Fitting a helical minibinder to a Parcubacteria endonuclease

The site on this endonuclease from the Parcubacteria group poses a mixed chemical problem. Aromatic rings and a leucine offer greasy surface, but they lie among charged side chains and exposed backbone groups, so a binder has to cover the former without stranding the latter away from water.

The target sequence: MAVIGGKATSPKAARGVSGIRKDIDDETCFYSRWEANIARVFNFERIAWVHQPQRFSLGSHTYTPDFFLPDRGVYVEVKNYWNAYSLERDTKFRALYPNIPLRVISKKEYMKLQSLYAKDIKNWEYINSDWPESV

The starting minibinder, 89 residues long: QTEEQRLGLELLALMSPESRERYGKGVSRYAELEAKYGPKLRKEKAKAEHEAAEVLAENAEENPEFVPKLLKFIQASKARKAASGESSQ

The predicted pose of the binder on its target:
Amino acid sequence: MAVIGGKATSPKAARGVSGIRKDIDDETCFYSRWEANIARVFNFERIAWVHQPQRFSLGSHTYTPDFFLPDRGVYVEVKNYWNAYSLERDTKFRALYPNIPLRVISKKEYMKLQSLYAKDIKNWEYINSDWPESV
Amino acid sequence: QTEEQRLGLELLALMSPESRERYGKGVSRYAELEAKYGPKLRKEKAKAEHEAAEVLAENAEENPEFVPKLLKFIQASKARKAASGESSQ
Repeated sequence: MAVIGGKATSPKAARGVSGIRKDIDDETCFYSRWEANIARVFNFERIAWVHQPQRFSLGSHTYTPDFFLPDRGVYVEVKNYWNAYSLERDTKFRALYPNIPLRVISKKEYMKLQSLYAKDIKNWEYINSDWPESV
Repeated sequence: QTEEQRLGLELLALMSPESRERYGKGVSRYAELEAKYGPKLRKEKAKAEHEAAEVLAENAEENPEFVPKLLKFIQASKARKAASGESSQ
């Protein structure tokens, strides 16, 4: 069978927003602008963070939160959209790990953070639309 | 009354009045769009689903008592859909 995967077409390339942001640090590859901007907020406020800190088992699959904040003892997930799948993953995590704090930065909180920080953070990455489907 | 319906009522009892209103708007809007248009308005149904799911997720983050009931509610909903599919829909 021919290996079509010899061509380097990936979902990551289709999104067009992945990459290292050297203003944030030299090594971390962010997969979304929202993640990157939240890390910029952490740096601006001098909050230590670890990107994709730990993989947790949810039984048949795994979950890796976007950040861990070691000085605060809390995991952080940046979530711009909820559906049945993401709700189930979040609920399973909380049920299996009830003593692990997980904070979710939803669209509302993200937009509040943007209004507070974007003009003061030099490399803030604005997004025109963030619904799951393109118009 | 089904197990899903009973669990739904238990979740509502744990919500603030604001959460009940937001959840109810999302659920009612989704049902209305499904009844009138079926699969045609997928974007609008996704927005309505998002609004309801967001309320459930917020309550699960804020109230540990909400989590085990919500998980059972999700599983009951999945079982209902599977049973409906097996019943020759």

All structures here are computed, and each change in binding is a structure prediction model's judgment of the interface, with nothing measured.

The binder mainly uses its third and fourth helices. Helix 3 runs along the target's Tyr81 to Ala84 loop and past Leu87 to Arg94 and a nearby strand. Helix 4 lies against the target helix bearing Glu88, Thr91 and Ala95. Swaps are always in the binder, and each mutant is made from and compared with the reference, meaning the best design so far.

The first mutant has threonine in place of Ile74, and computed binding goes down. In helix 4, the isoleucine rests against the target's Leu87, Glu88 and Thr91. Threonine is smaller and more polar and may cover that patch less well, but the model cannot place this mutant reliably, so its contacts are unknown.

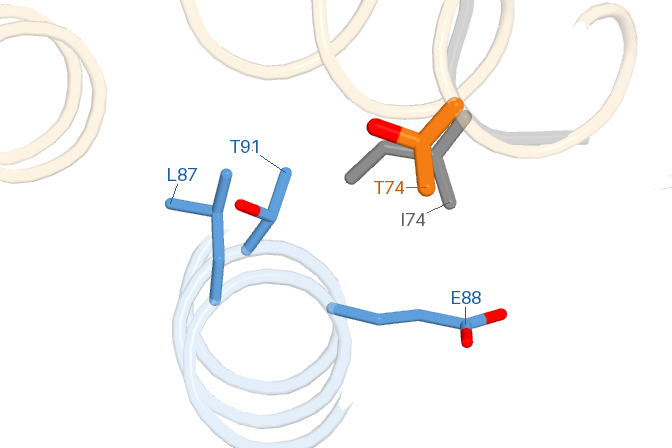
Threonine in place of Ile74 near the target's Leu87, Glu88 and Thr91, with the old side chain gray, the new one orange and target residues blue. Dashes in these pictures mark polar contacts in a single prediction; the discussion ignores those that don't recur across predictions.

Next come glutamate in place of Lys43, asparagine in place of His50 and leucine in place of Val67, together predicted to be very damaging. Lys43 has no lasting contact with the target. His50, in helix 3, touches the target's Tyr81, Trp82 and Trp131 and hydrogen bonds to the Trp82 backbone, while Val67 in helix 4 meets Arg94 and Ala95. No dependable complex emerges, and the blame cannot be divided.

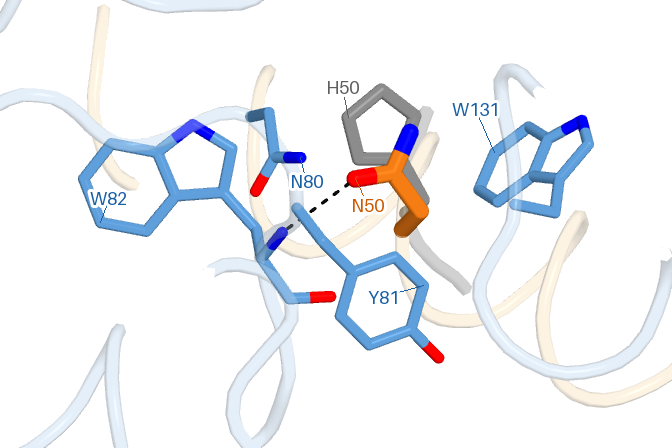
Asparagine in place of His50, with the target's Asn80, Tyr81, Trp82 and Trp131.

With alanine in place of Gly24 and serine in place of both Ala57 and Glu86, computed binding falls steeply. Of these, only Ala57 in helix 3 steadily touches the target, at Trp82. A hydroxyl may be unwelcome against that ring, though the docking is uncertain and the other swaps could matter.

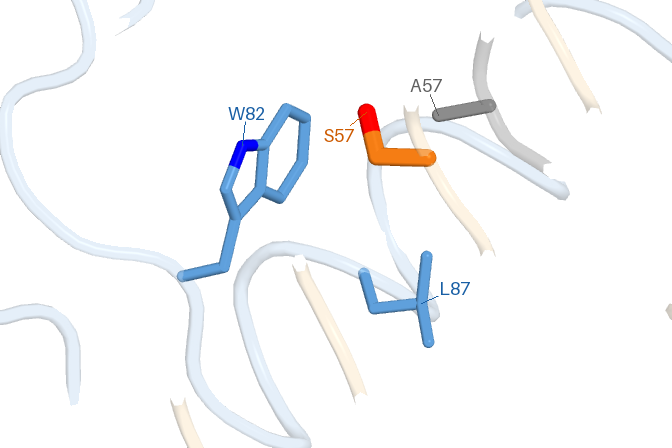
Serine in place of Ala57, with the target's Trp82 and Leu87.

Aspartate in place of Arg22, methionine in place of Glu49 and aspartate in place of Ala57 are predicted to be highly damaging as a set. Arg22 in helix 2 sits near the target's Lys108, so reversing its charge looks helpful on paper. However, Glu49 touches the target's Asn83 and hydrogen bonds to the Ala84 backbone, which methionine's side chain cannot do well, and Asp57 would bring a charge up to Trp82. Either might contribute, but the binding mode is unresolved.

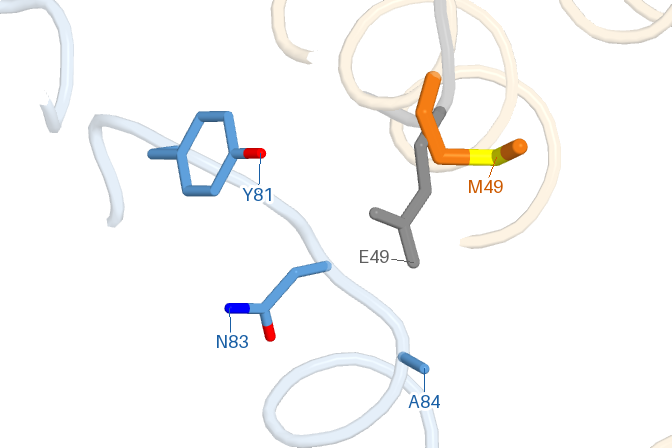
Methionine in place of Glu49, overlaid on the reference pose, with the target's Tyr81, Asn83 and Ala84.

Another mutant combines leucine in place of Ala46, methionine in place of His50 and asparagine in place of Ile74. Computed binding drops a long way. The swaps add bulk where Ala46 makes a backbone hydrogen bond with the target's Tyr81, remove the His50 ring and make position 74 polar. With no trustworthy placement, none can be singled out.

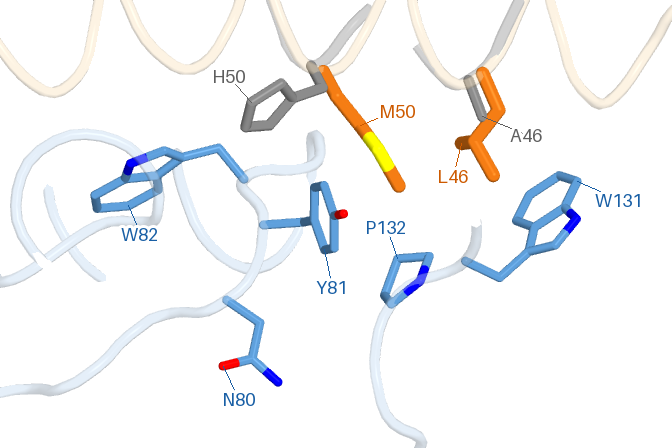
Methionine in place of His50 and leucine in place of Ala46, with the target's Asn80, Tyr81, Trp82, Trp131 and Pro132.

Methionine in place of Leu56, valine in place of Ala57 and aspartate in place of Ala60 also send computed binding far down. These helix 3 positions face the target's Leu87, Trp82 and, glancingly, Arg94, respectively. Branched valine could crowd the tryptophan, and valine and aspartate are both poor helix formers, but the model settles on no convincing arrangement to check this against.

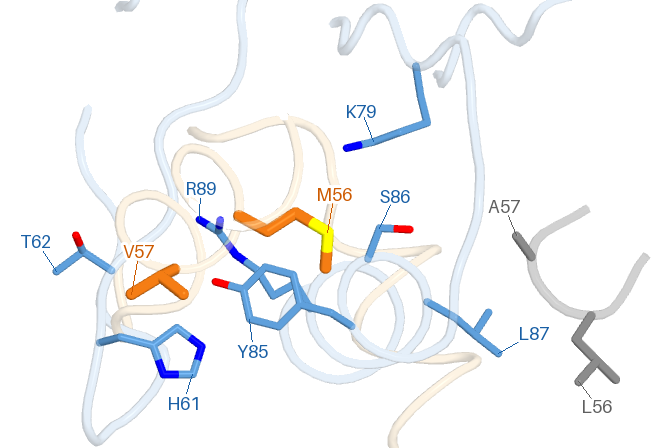
Methionine in place of Leu56 and valine in place of Ala57, overlaid on the reference pose, with the target's His61, Thr62, Lys79, Tyr85, Ser86, Leu87 and Arg89.

With methionine in place of Ala53, glutamine in place of Leu71 and asparagine in place of Ile74, computed binding goes up sharply, and this mutant becomes the reference. Ala53 already touches the target's Trp82 and Leu87; the long, flexible methionine keeps both and reaches Asn83. Helix 4 meanwhile lightens its touch. Where leucine leaned on Thr91, Gln71 only brushes Thr91, Lys92 and Ala95, and Asn74 just grazes Glu88 and Thr91. The binder's Leu70 now reaches Leu87. Better filling beside Trp82 and a more polar helix 4 could both contribute.

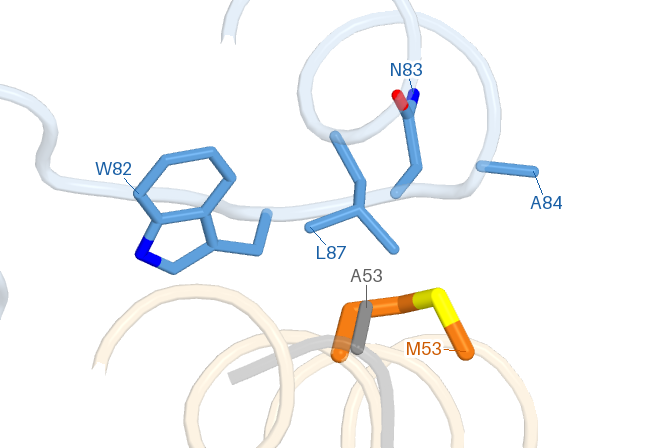
Methionine in place of Ala53, with the target's Trp82, Asn83, Ala84 and Leu87.

Glutamate in place of Lys47, in helix 3, is predicted to be advantageous and is carried forward. The lysine lies against the target's Trp131, whereas glutamate hardly reaches it, and the binder's Glu54 gains a hydrogen bond to Ser106. Perhaps the helix seats better, or the added negative charge suits a site rich in lysine and arginine.

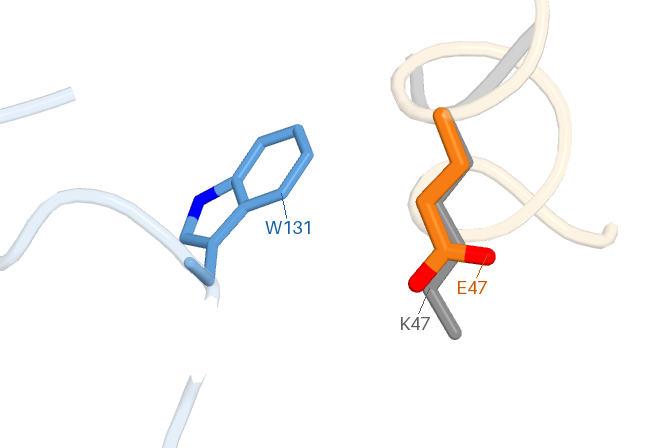
Glutamate in place of Lys47, with the target's Trp131.

Putting isoleucine back in place of Asn74 is predicted to be severely damaging. It restores the close fit with the target's Leu87, Glu88 and Thr91, and the binder's Arg22 even moves away from Lys108, so the contacts do not explain the loss. Asparagine evidently suits this reference, although threonine did worse than isoleucine in the starting design. The preference may depend on the neighboring residues or on asparagine's particular shape.

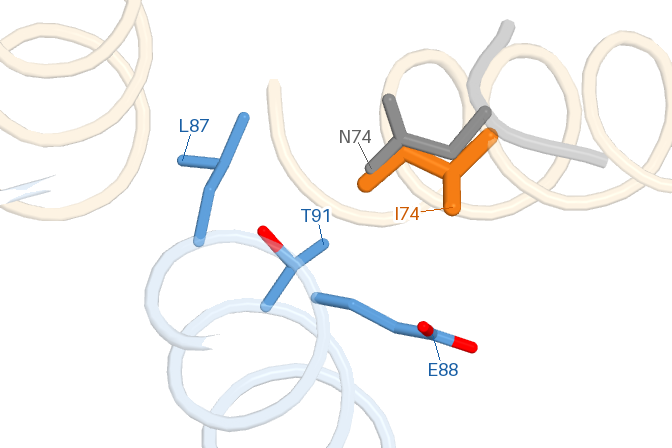
Isoleucine in place of Asn74, with the target's Leu87, Glu88 and Thr91.

Methionine in place of Ala57 brings computed binding down heavily. It keeps alanine's contact with the target's Trp82 and extends to Val104, and Met53 picks up Ala84, but the binder's Glu61 loses its salt bridge with Arg94. The extra bulk probably disturbs the seating of helix 3. The losing mutants with serine, aspartate or valine here are consistent with a preference for a small nonpolar residue, though each carried other swaps.

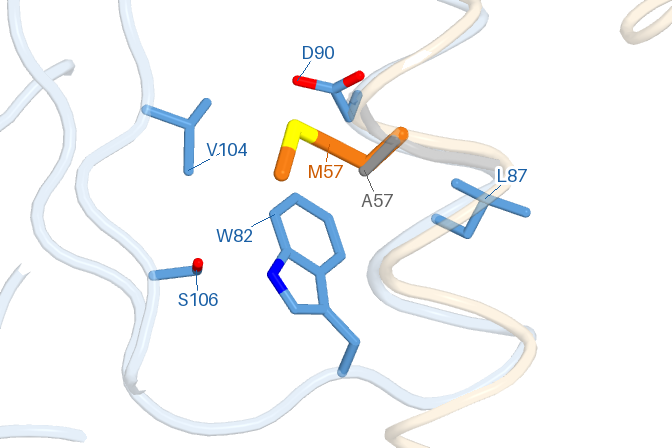
Methionine in place of Ala57, with the target's Trp82, Leu87, Asp90, Val104 and Ser106.

For asparagine in place of Ala46, glutamate in place of His50 and glycine in place of Glu61, the predicted damage is large. Position 46 loses its current contact with the target's Trp131. Glu50 stays against Tyr81 and Trp82, but without histidine's contact with Lys107 or its hydrogen bond to the Trp82 backbone. Glycine gives up Glu61's salt bridge to Arg94, its contact with Arg103 and its hydrogen bond to the Val104 backbone. The binder's Glu49 also lets go of Asn83 and Ala84, so the losses span much of helix 3.

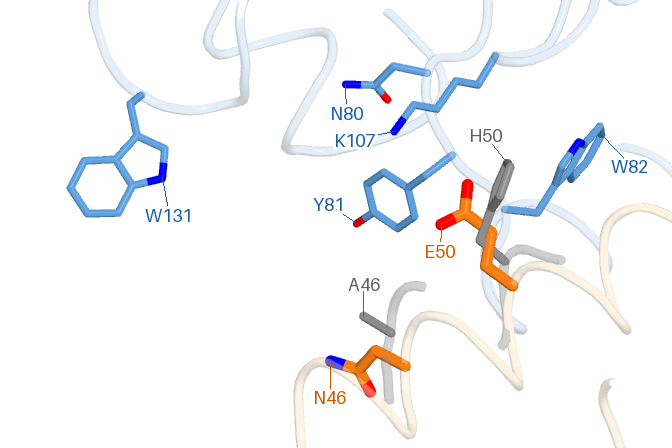
Glutamate in place of His50 and asparagine in place of Ala46, with the target's Asn80, Tyr81, Trp82, Lys107 and Trp131.

Valine in place of Glu61, on its own, makes computed binding go down. Short and uncharged, it only skims the target's Arg94 and can form neither the salt bridge nor the hydrogen bond to Val104. The binder shifts, and a new contact between its Met53 and the target's Ala84 does not compensate. The carboxylate seems to anchor this end of helix 3.

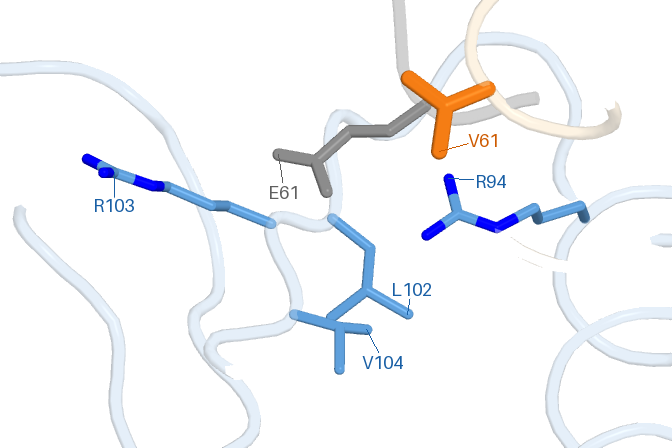
Valine in place of Glu61, with the target's Arg94, Leu102, Arg103 and Val104.

When alanine returns in place of Met53, computed binding plunges. The methionine spans the target's Trp82, Asn83 and Leu87, and without it the model no longer docks the binder with any certainty. This isolates position 53 as important to the reference, most likely because a methyl group leaves that space underfilled.

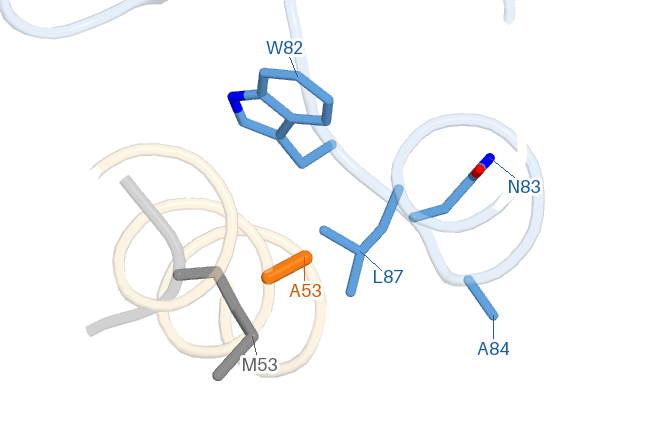
Alanine in place of Met53, with the target's Trp82, Asn83, Ala84 and Leu87.

Asparagine in place of Leu70 is predicted to be very damaging. The leucine covers the target's Leu87 and Thr91 from helix 4, and the mutant has no well-defined bound position. An amide is presumably a poor cover for that nonpolar surface, even though it is welcome one turn away at position 74.

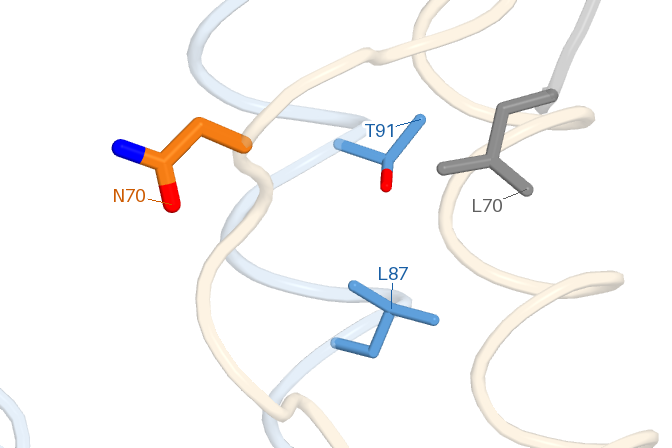
Asparagine in place of Leu70, overlaid on the reference pose, with the target's Leu87 and Thr91.

With serine in place of His50, computed binding goes up, giving a new reference. Serine keeps the contacts with the target's Tyr81 and Trp82 and the hydrogen bond to the Trp82 backbone, while dropping Lys107. The binder's Met53 gains Ala84, but Glu49 releases Asn83 and Ala84, and Glu54 loses its hydrogen bond to Ser106, so those links appear dispensable. A compact hydrogen-bonding residue may let the helix settle against the loop. Asparagine, methionine and glutamate are all larger, but were only tried alongside other swaps.

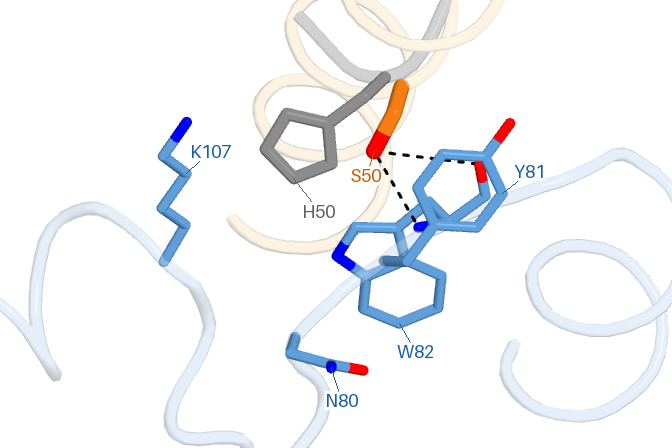
Serine in place of His50, with the target's Asn80, Tyr81, Trp82 and Lys107.

Leucine in place of Glu54 is predicted to be strongly damaging. This helix 3 glutamate lies against the target's Trp82 and Ser106 and hydrogen bonds to the Lys108 backbone. Leucine's side chain cannot accept that bond, a plausible cause, though the modelled complex is too uncertain to confirm it.

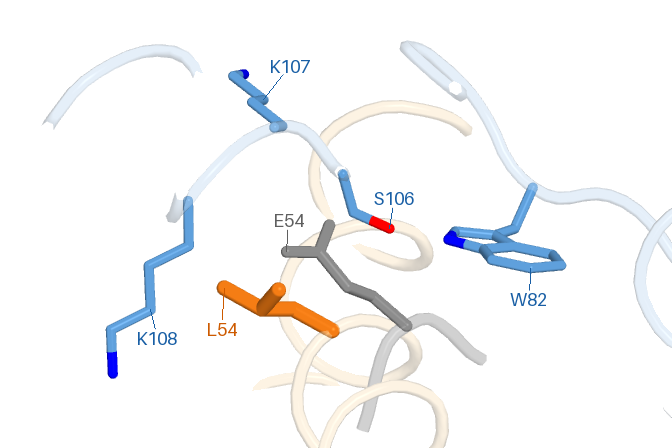
Leucine in place of Glu54, overlaid on the reference pose, with the target's Trp82, Ser106, Lys107 and Lys108.

The best design overall is therefore the serine mutant, carrying Glu47, Ser50, Met53, Gln71 and Asn74. Its computed binding is far above that of the start, and the model is confident of its interface.

Its sequence: QTEEQRLGLELLALMSPESRERYGKGVSRYAELEAKYGPKLRKEKAEAESEAMEVLAENAEENPEFVPKLQKFNQASKARKAASGESSQ

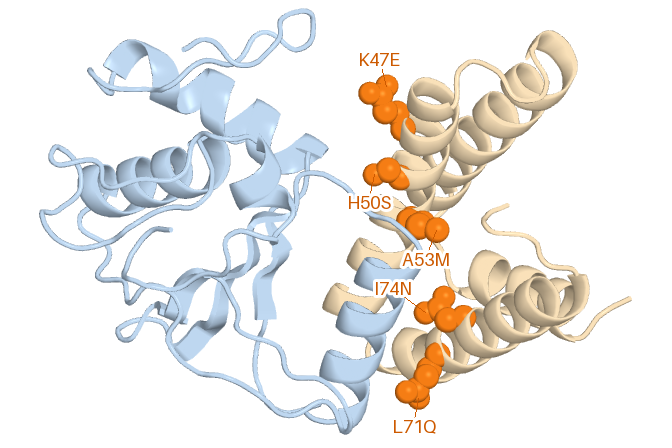
The whole final complex, with the target pale blue, the binder pale orange and side chains that differ from the start as orange spheres.

The predictions favor a binder built around the target's Trp82 and Leu87, with a long nonpolar methionine at binder position 53, a small alanine at 57, a compact hydrogen-bonding serine at 50 and leucine at 70 against Thr91. They favor glutamates on either side: Glu54 reaching the target's Lys108 backbone, and Glu61 pairing with Arg94 and Arg103 while bonding to the Val104 backbone. At the edges, glutamate is preferred to lysine at 47 and, in this setting, asparagine to isoleucine at 74. The binder's Leu56, Val67, Gln71 and Lys78, which pairs with the target's Glu88, complete the interface but were never tested alone.

The predictions argue against shrinking Met53, enlarging Ala57, making Leu70 polar, or trading Glu54 or Glu61 for hydrocarbon. They also warn against adding contact for its own sake, since Met57 and Ile74 each touch more of the target and yet lower computed binding.